# Substitutions in an antibody Fv directed at PqqD

The target is coenzyme PQQ synthesis protein D (PqqD) from Lachnospiraceae. The site is a largely acidic helix, together with the neighbouring ends of the protein chain.

Target sequence: MLVKRIRLKPGYVLLEMGGEFNIFSEADKMNGSLVCMPSINELGIALWALMEKGVDCEGLIRYTMERNGIDEEEAELDVGEFLAKLIHAGIVDCDK

Starting Fv: VH: QVQLQESGPGLVAPSQSLSITCTVSGFSLTIYGVNWVRQPPGKGLEWLGMINSSGRTYYNSALKSRLSISKDNSKSQVFLKMNSLHTDDTARYYCARRELLVLDYWGQGTTLTVSS VL: DIVLTQSPASLSASVGETVTITCRASGNLEGILAWYQQKQGKSPQLLVYYAKVLADGVPSRFSGSGSGTQYSLKINSLQPEDFGSYYCQHAEGYISTFGGGTKLEIK

Predicted structure:
């Protein structure tokens, strides 16, 4: 498995502003600066909450399967796209 | 241990059809999709298509009219068929497993030569 | 359909040099980019995924970077075993696209 362990980096929060959910650095929040991160959909909100609880990639995939009524590969695709964006943005760490 | 192995005819005449088999072990075709990629001699990689875990197929739009991918989950086999062969179809043909958004395991490839 | 353009198409370098190869996309990849190494006569092998995460067993002299439409693979302190071809790859769902490749030769 390519992604064995994932962790949200400390200092990032998910906040609702204007009816949309966005990810903010706590430093940006304190300074009043908005860091424009990719918008996050309802699945992403749920996956974020699970990552805050320490759920691993396999757990995110199983959750997505159940939530969306899709098979493992389709769920893996959705979770993979979500993780790719957050890892690329430096918000999530990926262990080997 | 994850393994993929391609087998095919080696030499085929123009206008005939190609059939290549990918035999997999160490994972289930009901969980992972398999991709086909070819490489002409001295040239780059060209994605041909894939079959996902549920049996749905996706193809390179430029080649779609000539390609057909199928599988037999119980035999752990994926099949690539290509019709109306030209000499330009001479290449090494690989099958590879998809995980997440990448191709993590590749077969050794099998060479197809299209020649009179 | 996303088109990936690699540059240079080929380059020669000496052992110990640092080289950088690039992959330019026709649209925003959002970090969904992988790099593969193919040694002469061998199958491709995954080097980097998610633009910057090294695959298992890949030496730390390899690094991936970039964002949006421009991505790079850097090889520090080039070793004899690094010669070969390098390909970038992007996926849109189940559909994959490869760059044209970069051939790295010993000078």
């Amino acid at each position: 498995m390519l992604v064995k362990r994932i962790r949200l980096k400390p200092g990032y929060v998910l906040l609702e502003m204007g009816g949309e959910f966005n990810i903010f650095s706590e430093a940006d929040k304190m300074n009043g600066s908005l860091v424009c991160m990719p918008s996050i959909n309802e699945l992403g909100i749920a996956l974020w909450a699970l990552m805050e609880k320490g759920v691993d990639c396999e757990g995110l995939i199983r959750y997505t399967m159940e939530r969306n009524g899709i098979d493992e590969e389709e769920a893996e695709l959705d979770v993979g796209e979500f993780l790719a964006k957050l890892i690329h943005a430096g918000i999530v760490d990926c262990d080997k | 241990q994850v393994q993929l192995q391609e087998s095919g005819p080696g030499l085929v005449a123009p206008s005939q059809s190609l059939s290549i088999t990918c035999t997999v072990s160490g994972f289930s075709l009901t969980i992972y999709g398999v991709n086909w990629v070819r490489q002409p001699p001295g040239k780059g990689l060209e994605w041909l298509g894939m079959i996902n875990s549920s049996g749905r197929t996706y193809y390179n739009s430029a080649l779609k009219s000539r390609l057909s991918i199928s599988k037999d989950n119980s035999k752990s086999q994926v099949f690539l068929k290509m019709n109306s062969l030209h000499t330009d179809d001479t290449a090494r043909y690989y099958c590879a497993r998809r995980e997440l958004l990448v191709l993590d395991y590749w077969g050794q490839g099998t060479t197809l030569t299209v020649s009179s | 359909d996303i088109v990936l353009t690699q540059s240079p198409a080929s380059l020669s370098a000496s052992v110990g040099e640092t080289v950088t190869i690039t992959c330019r996309a026709s649209g925003n990849l959002e970090g969904i980019l992988a790099w593969y190494q193919q040694k002469q006569g061998k199958s491709p092998q995954l080097l980097v995924y998610y633009a910057k995460v090294l695959a298992d067993g890949v030496p730390s002299r390899f690094s991936g970077s970039g964002s949006g439409t421009q991505y790079s693979l850097k090889i520090n302190s080039l070793q004899p075993e690094d010669f070969g071809s390098y390909y970038c790859q992007h996926a849109e769902g189940y559909i994959s696209t490869f760059g044209g490749g970069t051939k790295l030769e010993i000078k």

All structures and outcomes here are computed, so statements about binding reflect predicted interface quality and have no experiments behind them. Numbering is sequential along each chain, without an antibody scheme.

At the start, heavy-chain Gly33, Ser53 and Arg98 gather around target Glu73, while the heavy-chain CDR3 loop reaches target Met1, Leu2 and Val3. The light chain follows the helix, with its Tyr94 against target Leu77 and its Tyr50 against target Ala84 and Ile87. Each trial modifies the best design so far, the working design.

## Trial 1: heavy-chain glutamate 99 to glycine and aspartate 104 to tyrosine

Both original residues touch target Leu2. Heavy-chain Glu99 also hydrogen-bonds to that residue's backbone, contacts target Met1 and lies near target Glu76. The variant is predicted to bind far more tightly than the starting design.

Glycine makes little contact, tyrosine rests against Leu2, and heavy-chain Tyr32 gains contacts with target Glu72 and Glu73. Less charge repulsion or better cover for Leu2 could explain the gain. Both substitutions are carried forward.

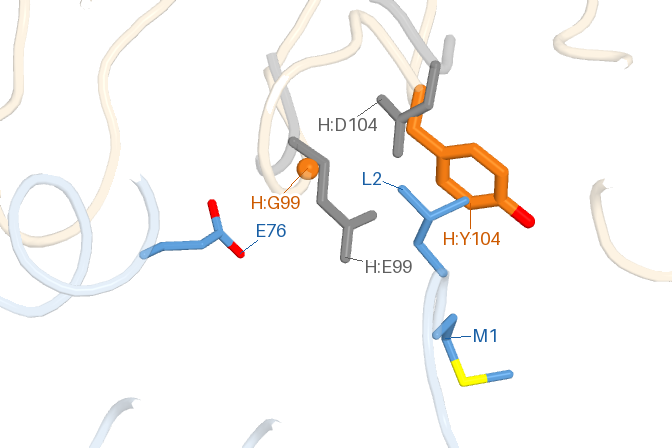
Heavy-chain glutamate 99 to glycine and aspartate 104 to tyrosine near target Met1, Leu2 and Glu76, with old side chains gray, new ones orange and target residues blue. Only one of the repeated predictions is pictured each time, with dashes for its possible hydrogen bonds; some don't hold up in repeat predictions, and the text doesn't count them.

## Trial 2: heavy-chain leucine 100 to lysine and tyrosine 104 to valine

Heavy-chain Leu100 nestles against target Leu2, Val3 and Glu76, its backbone bonding to Glu76, while heavy-chain Tyr104 covers Leu2. Incorporating the pair is expected to reduce affinity sharply.

Valine still reaches Leu2, but lysine only grazes the patch. The likelier problem is a charge where leucine supplies nonpolar packing. Neither substitution is kept.

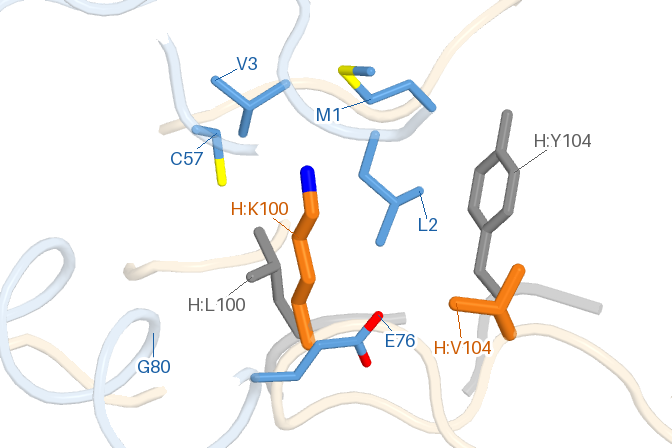
Heavy-chain leucine 100 to lysine and tyrosine 104 to valine, near target Leu2, Val3 and Glu76.

## Trial 3: heavy-chain tyrosine 32 to arginine and tyrosine 104 to alanine

Heavy-chain Tyr32 hydrogen-bonds to target Glu72 and Glu76, and heavy-chain Tyr104 touches target Leu2. In the prediction, the change seems to do little.

Arginine forms salt bridges with the same glutamates, while alanine loses hold of Leu2. The effects may cancel, or both may be small. The working design stands.

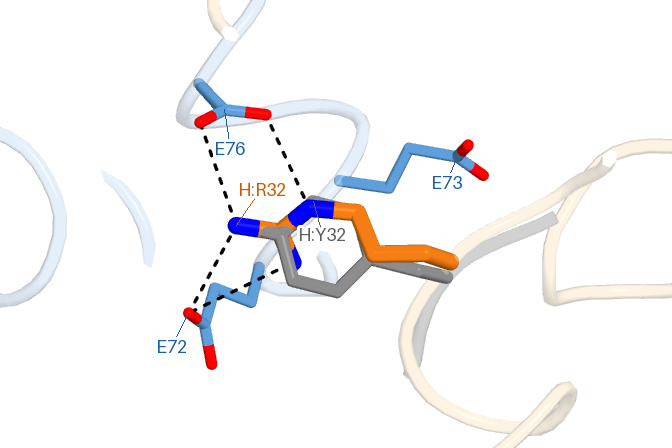
Heavy-chain tyrosine 32 to arginine, with target Glu72, Glu73 and Glu76.

## Trial 4: heavy-chain glycine 33 to arginine and glycine 99 to methionine

Heavy-chain Gly33 bonds through its backbone to target Glu73, and heavy-chain Gly99 skims target Leu2 and Glu76. With these substitutions, modelled binding would probably be severely compromised.

Arginine adds a salt bridge to Glu73, but methionine finds little to hold, and heavy-chain Tyr32 loses contacts with Glu73 and Glu76. Filling either glycine position may crowd that tyrosine. Both substitutions are dropped.

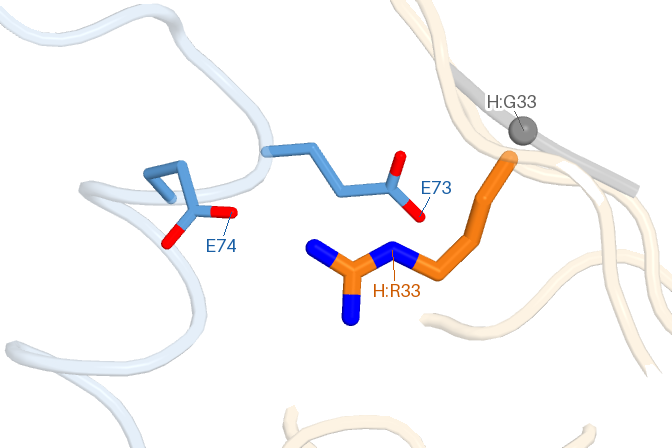
Heavy-chain glycine 33 to arginine, with target Glu73 and Glu74.

## Trial 5: heavy-chain isoleucine 31 to histidine and light-chain aspartate 56 to tyrosine

The isoleucine leans on target Glu72, and the aspartate scarcely reaches target Lys96. The pair leaves the binder's predicted potency about the same.

Histidine makes a main-chain hydrogen bond with target Glu73 and tyrosine lies against Lys96, but heavy-chain Arg98 loses its salt bridges. Gains plausibly offset losses, and neither substitution is retained.

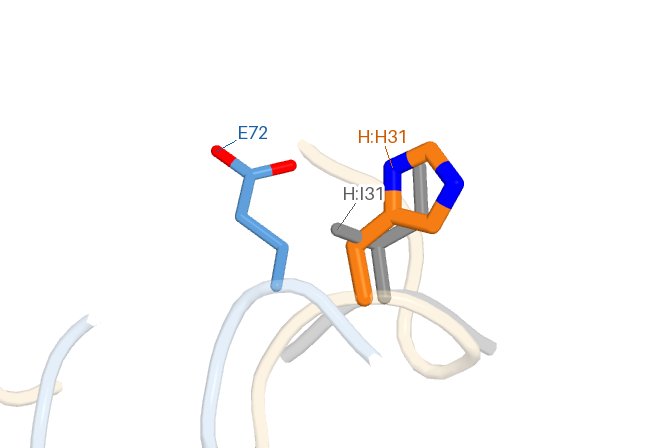
Heavy-chain isoleucine 31 to histidine, beside target Glu72.

## Trial 6: light-chain aspartate 56 to alanine and glycine 93 to leucine

Light-chain Asp56 brushes target Lys96, and light-chain Gly93 brushes target Leu77 and Glu81. The calculation suggests much poorer binding.

The variant has no reliable placement on the target, so there are no contacts to explain the loss. The working design is unchanged.

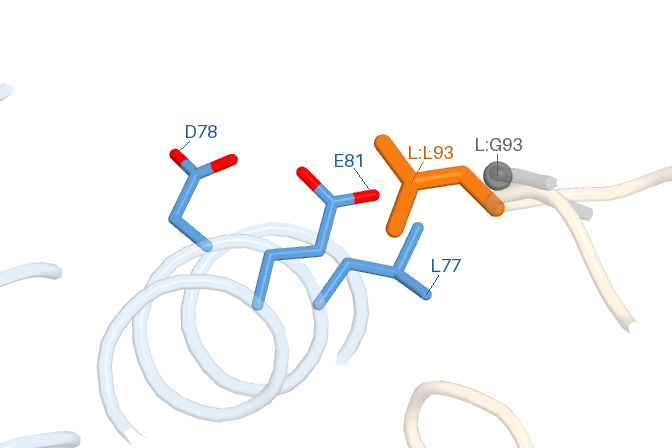
Light-chain glycine 93 to leucine, overlaid on the earlier pose near target Leu77, Asp78 and Glu81.

## Trial 7: light-chain aspartate 56 to tryptophan and glycine 93 to leucine

The same marginal contacts are involved, the aspartate's with target Lys96 and the glycine's with target Leu77 and Glu81. By prediction, this variant should bind far less tightly than the working design.

Again no dependable pose emerges, and the pair is discarded. The shared leucine is the natural suspect, although both trials also remove the aspartate.

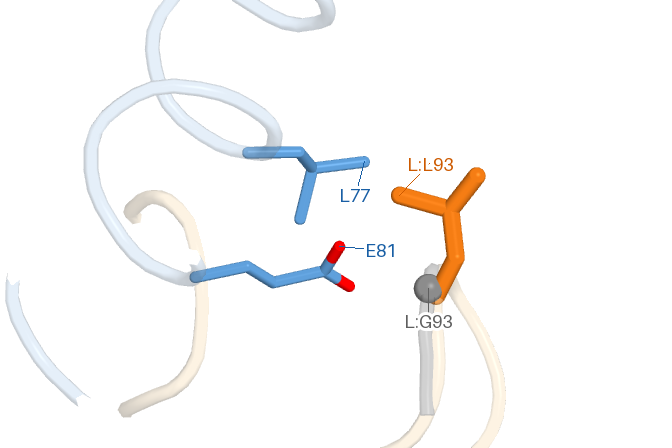
Light-chain glycine 93 to leucine, overlaid on the earlier pose near target Leu77 and Glu81.

## Trial 8: heavy-chain glycine 99 to glutamate and light-chain glycine 93 to arginine

Heavy-chain Gly99 only grazes target Leu2 and Glu76, as light-chain Gly93 does target Leu77 and Glu81. Incorporating these substitutions is predicted to boost affinity.

Arginine lies along Leu77 and forms salt bridges with target Glu74, Asp78 and Glu81. Its long stem and charged tip appear well suited to a leucine ringed by acids. The restored glutamate regains its bond to the Leu2 backbone, so either substitution may contribute. Both enter the working design.

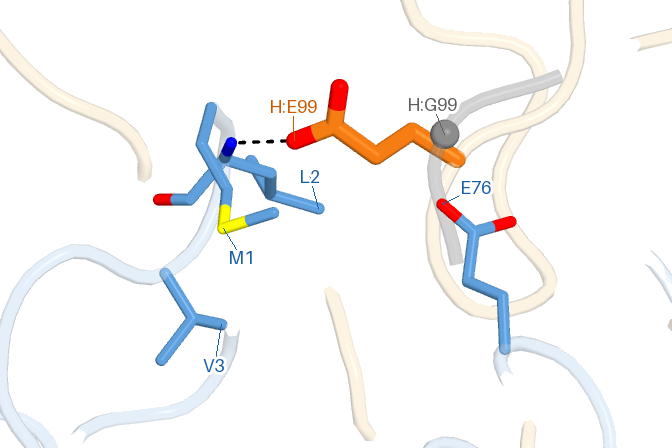
Heavy-chain glycine 99 to glutamate, with target Met1, Leu2, Val3 and Glu76.

## Trial 9: light-chain arginine 93 to valine and tyrosine 94 to alanine

Beside the arginine's salt bridges, light-chain Tyr94 covers target Glu73, Glu74 and Leu77 and hydrogen-bonds to Glu74. The change seems to hurt modelled binding.

Valine contacts only Glu73, which alanine hardly reaches. The short side chains probably leave too much of the helix uncovered, and neither is adopted.

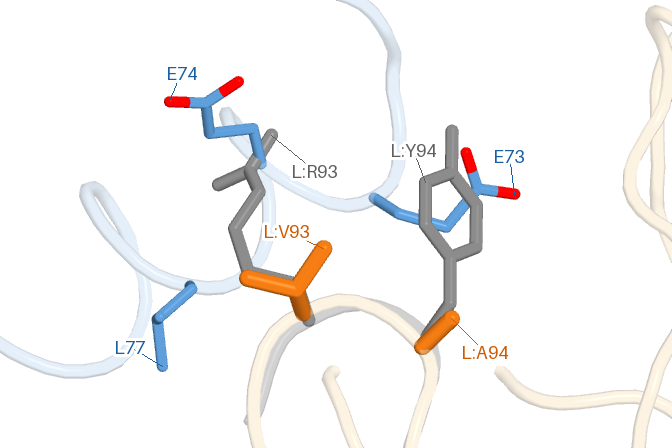
Light-chain arginine 93 to valine and tyrosine 94 to alanine near target Glu73, Glu74 and Leu77, with the old binder overlaid on the new pose.

## Trial 10: heavy-chain glutamate 99 to methionine and light-chain arginine 93 to tryptophan

The glutamate holds the target Leu2 backbone, and the arginine pairs with the helix's acids. If both were replaced this way, predicted binding would be badly compromised.

The pose shifts and those polar links disappear. Tryptophan still lies against target Glu74 and Leu77, whereas methionine hardly engages. Its presence in trial 4 as well makes methionine the stronger suspect. The working design stands.

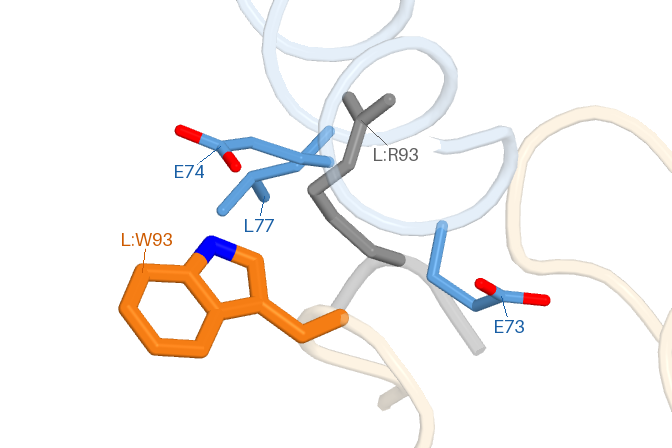
Light-chain arginine 93 to tryptophan near target Glu73, Glu74 and Leu77, with the old binder overlaid on the new pose.

## Trial 11: heavy-chain leucine 101 to asparagine and light-chain tyrosine 50 to tryptophan

The leucine sits over target Gly80 and Glu81, and the tyrosine over target Leu83, Ala84 and Ile87. The pair renders the modelled binder neither more nor less potent.

Asparagine keeps only Gly80, while tryptophan retains the tyrosine's partners and adds target Val3 and Gly80. The larger ring may compensate for the lost leucine. Neither is carried forward.

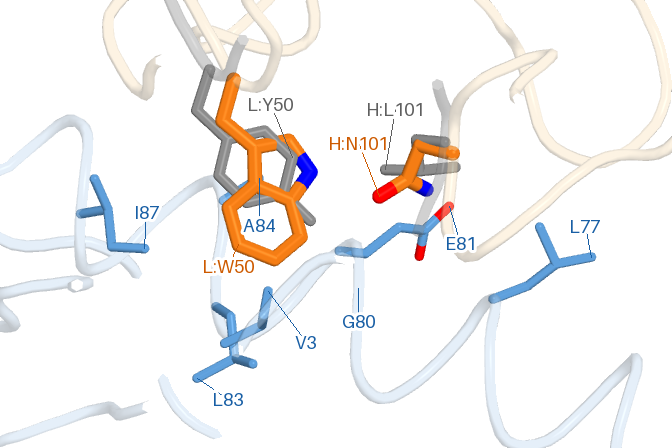
Light-chain tyrosine 50 to tryptophan and heavy-chain leucine 101 to asparagine, near target Val3, Gly80, Ala84 and Ile87.

## Trial 12: heavy-chain asparagine 52 to serine and glutamate 99 to aspartate

The asparagine lightly touches target Glu73, while the glutamate engages target Met1 and Leu2. Computation suggests essentially unchanged binding.

Serine remains peripheral, and aspartate preserves the hydrogen bond to the Leu2 backbone. The shorter residues apparently do the same jobs, and the working design stays.

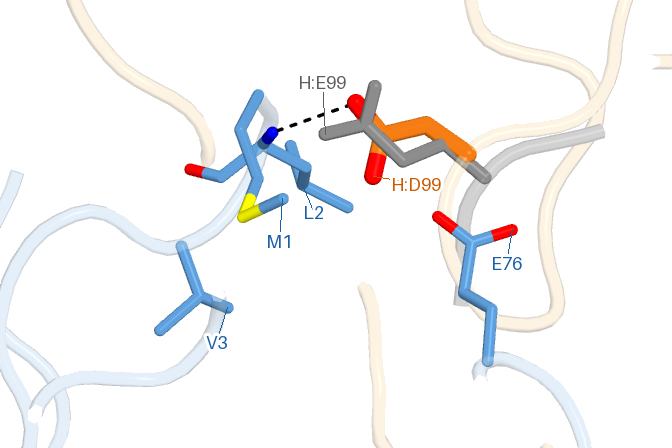
Heavy-chain glutamate 99 to aspartate, with target Met1, Leu2, Val3 and Glu76.

## Trial 13: light-chain aspartate 56 to serine and arginine 93 to tryptophan

Light-chain Asp56 now pairs with target Lys4, and light-chain Arg93 with target Glu74, Asp78 and Glu81. The variant is expected to bind about as well as the working design.

Serine makes no lasting contact, and tryptophan covers target Glu74 and Leu77. Broad packing can apparently stand in for the arginine's salt bridges, which further implicates methionine in trial 10. Neither substitution is kept.

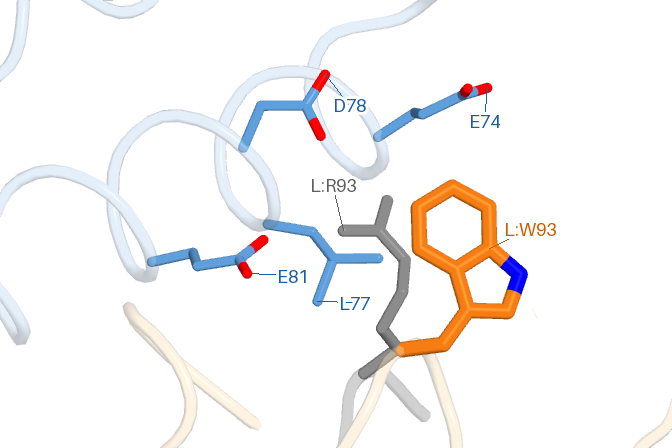
Light-chain arginine 93 to tryptophan, with target Glu74, Leu77, Asp78 and Glu81.

## Trial 14: heavy-chain arginine 98 to leucine and light-chain alanine 55 to glutamate

By now heavy-chain Arg98 merely rests against target Leu77, and light-chain Ala55 has no stable target partner. Incorporating the pair is predicted to raise affinity.

Glutamate forms a salt bridge with target Lys96. Leucine makes little contact, but heavy-chain Leu100 gains packing against target Leu2 and Gly80. The benefit could come from the new charge pair, a better-seated loop, or both. Both substitutions join the working design.

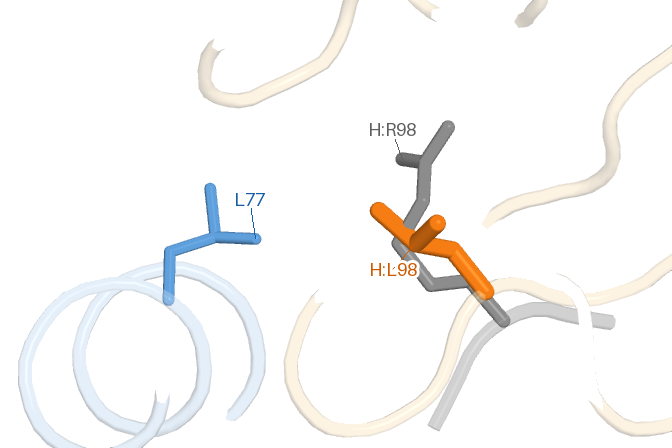
Heavy-chain arginine 98 to leucine, beside target Leu77.

## Trial 15: light-chain lysine 52 to glutamine and tyrosine 94 to leucine

The lysine bonds to the target His88 backbone, and the tyrosine contacts target Glu73, Glu74 and Leu77. The change seems to do little to computed binding.

Glutamine bonds to the target Ile87 backbone instead, and leucine keeps Glu73 and Leu77. Packing here may matter more than the tyrosine's hydrogen bond to Glu74. The working design is retained.

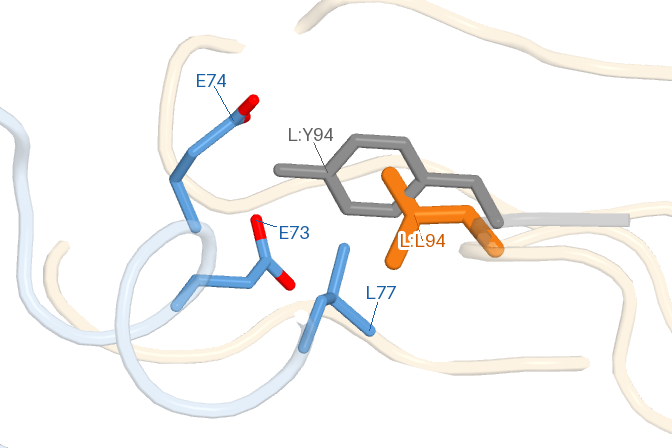
Light-chain tyrosine 94 to leucine, with target Glu73, Glu74 and Leu77.

## Trial 16: heavy-chain glutamate 99 to serine and tyrosine 104 to valine

The glutamate touches target Met1 and bonds to the Leu2 backbone; the tyrosine covers both and bonds to target Lys96. With these substitutions, predicted binding would probably be untouched.

Serine preserves the backbone bond and valine still meets Leu2, suggesting that heavy-chain position 99 needs no charge. Neither is taken forward.

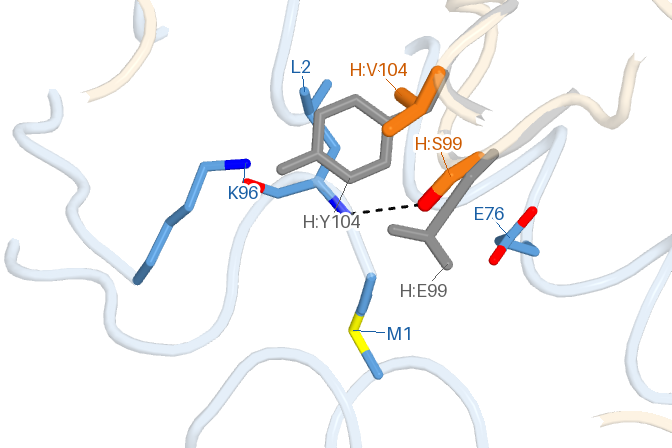
Heavy-chain glutamate 99 to serine and tyrosine 104 to valine, near target Met1, Leu2, Glu76 and Lys96.

## Trial 17: heavy-chain glutamate 99 to leucine and tyrosine 105 to arginine

Both original residues hydrogen-bond to the target's backbone, the glutamate at Leu2 and the tyrosine at Met1. The pair renders the binder less potent in the prediction.

Leucine touches target Leu2 and Glu76, but its side chain cannot hydrogen-bond, and arginine finds no steady partner. A looser hold on the target's N-terminus is the likely cost. Both are dropped.

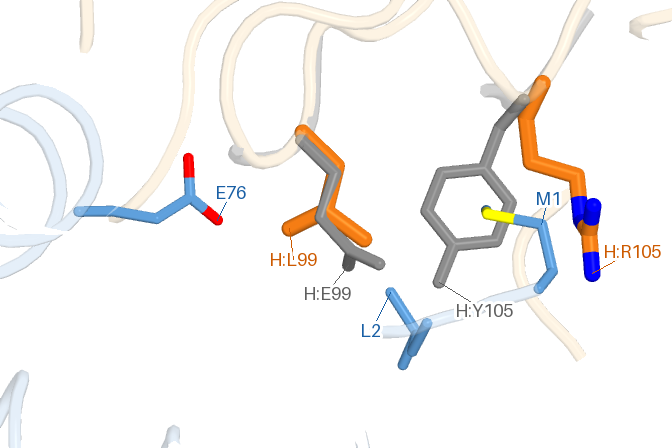
Heavy-chain glutamate 99 to leucine and tyrosine 105 to arginine, near target Met1, Leu2 and Glu76.

## Trial 18: light-chain isoleucine 32 to phenylalanine and tyrosine 50 to methionine

The isoleucine contacts target Glu81, and the tyrosine covers target Leu83, Ala84 and Ile87. Modelling suggests much poorer binding.

Phenylalanine adds contacts with target Ala84 and Lys85, but methionine misses Leu83, and heavy-chain Leu100 and Leu101 lose target Gly80. The new ring may prop the interface open, or methionine may replace the old ring poorly. Neither is kept.

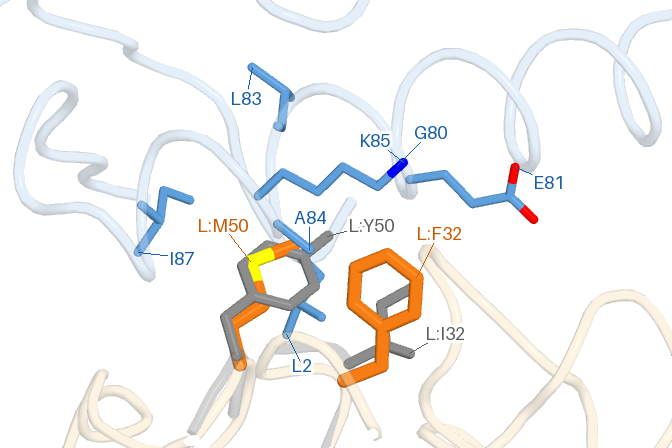
Light-chain tyrosine 50 to methionine and isoleucine 32 to phenylalanine, near target Glu81, Leu83, Ala84 and Ile87.

## The final design and what PqqD wants

The best design is that of trial 14, predicted to bind far better than the start, with a confidently modelled interface. It carries heavy-chain arginine 98 to leucine and aspartate 104 to tyrosine, plus light-chain alanine 55 to glutamate and glycine 93 to arginine.

Final Fv: VH: QVQLQESGPGLVAPSQSLSITCTVSGFSLTIYGVNWVRQPPGKGLEWLGMINSSGRTYYNSALKSRLSISKDNSKSQVFLKMNSLHTDDTARYYCARLELLVLYYWGQGTTLTVSS VL: DIVLTQSPASLSASVGETVTITCRASGNLEGILAWYQQKQGKSPQLLVYYAKVLEDGVPSRFSGSGSGTQYSLKINSLQPEDFGSYYCQHAERYISTFGGGTKLEIK

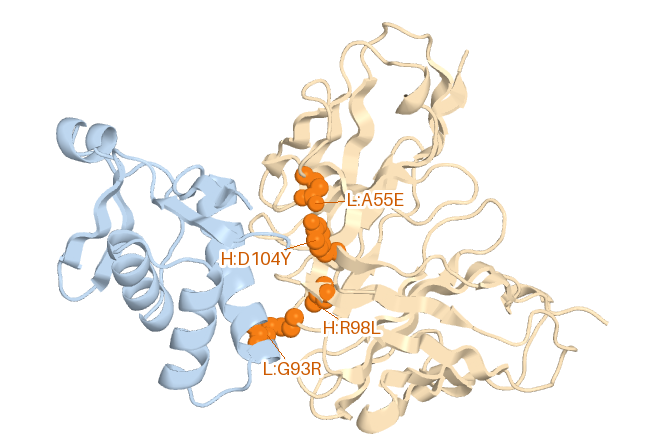
The final complex, with the target pale blue, the binder pale orange and side chains that differ from the start as orange spheres.

Because substitutions come in pairs, individual preferences remain inferences. At the target's N-terminus, the predictions favor nonpolar packing from heavy-chain Leu100 and an uncharged residue at heavy-chain 104. They also favor hydrogen bonds to the target's backbone, from heavy-chain Tyr105 and from glutamate, aspartate or serine at heavy-chain 99, although glycine is workable there.

Along the helix, they favor tyrosine or arginine at heavy-chain 32 beside the acids, and an aromatic ring at light-chain 50 over the nonpolar stretch. Target Leu77 is best covered by arginine or tryptophan at light-chain 93, with tyrosine or leucine at light-chain 94. At the edge, glutamate at light-chain 55 complements target Lys96.

The predictions argue against lysine at heavy-chain 100, methionine or leucine at heavy-chain 99, leucine at light-chain 93, and shrinking light-chain 93 and 94 together. Arginine at heavy-chain 33 and phenylalanine at light-chain 32 also warrant caution, since each gains contacts in a variant that loses packing elsewhere and is predicted to bind much more weakly.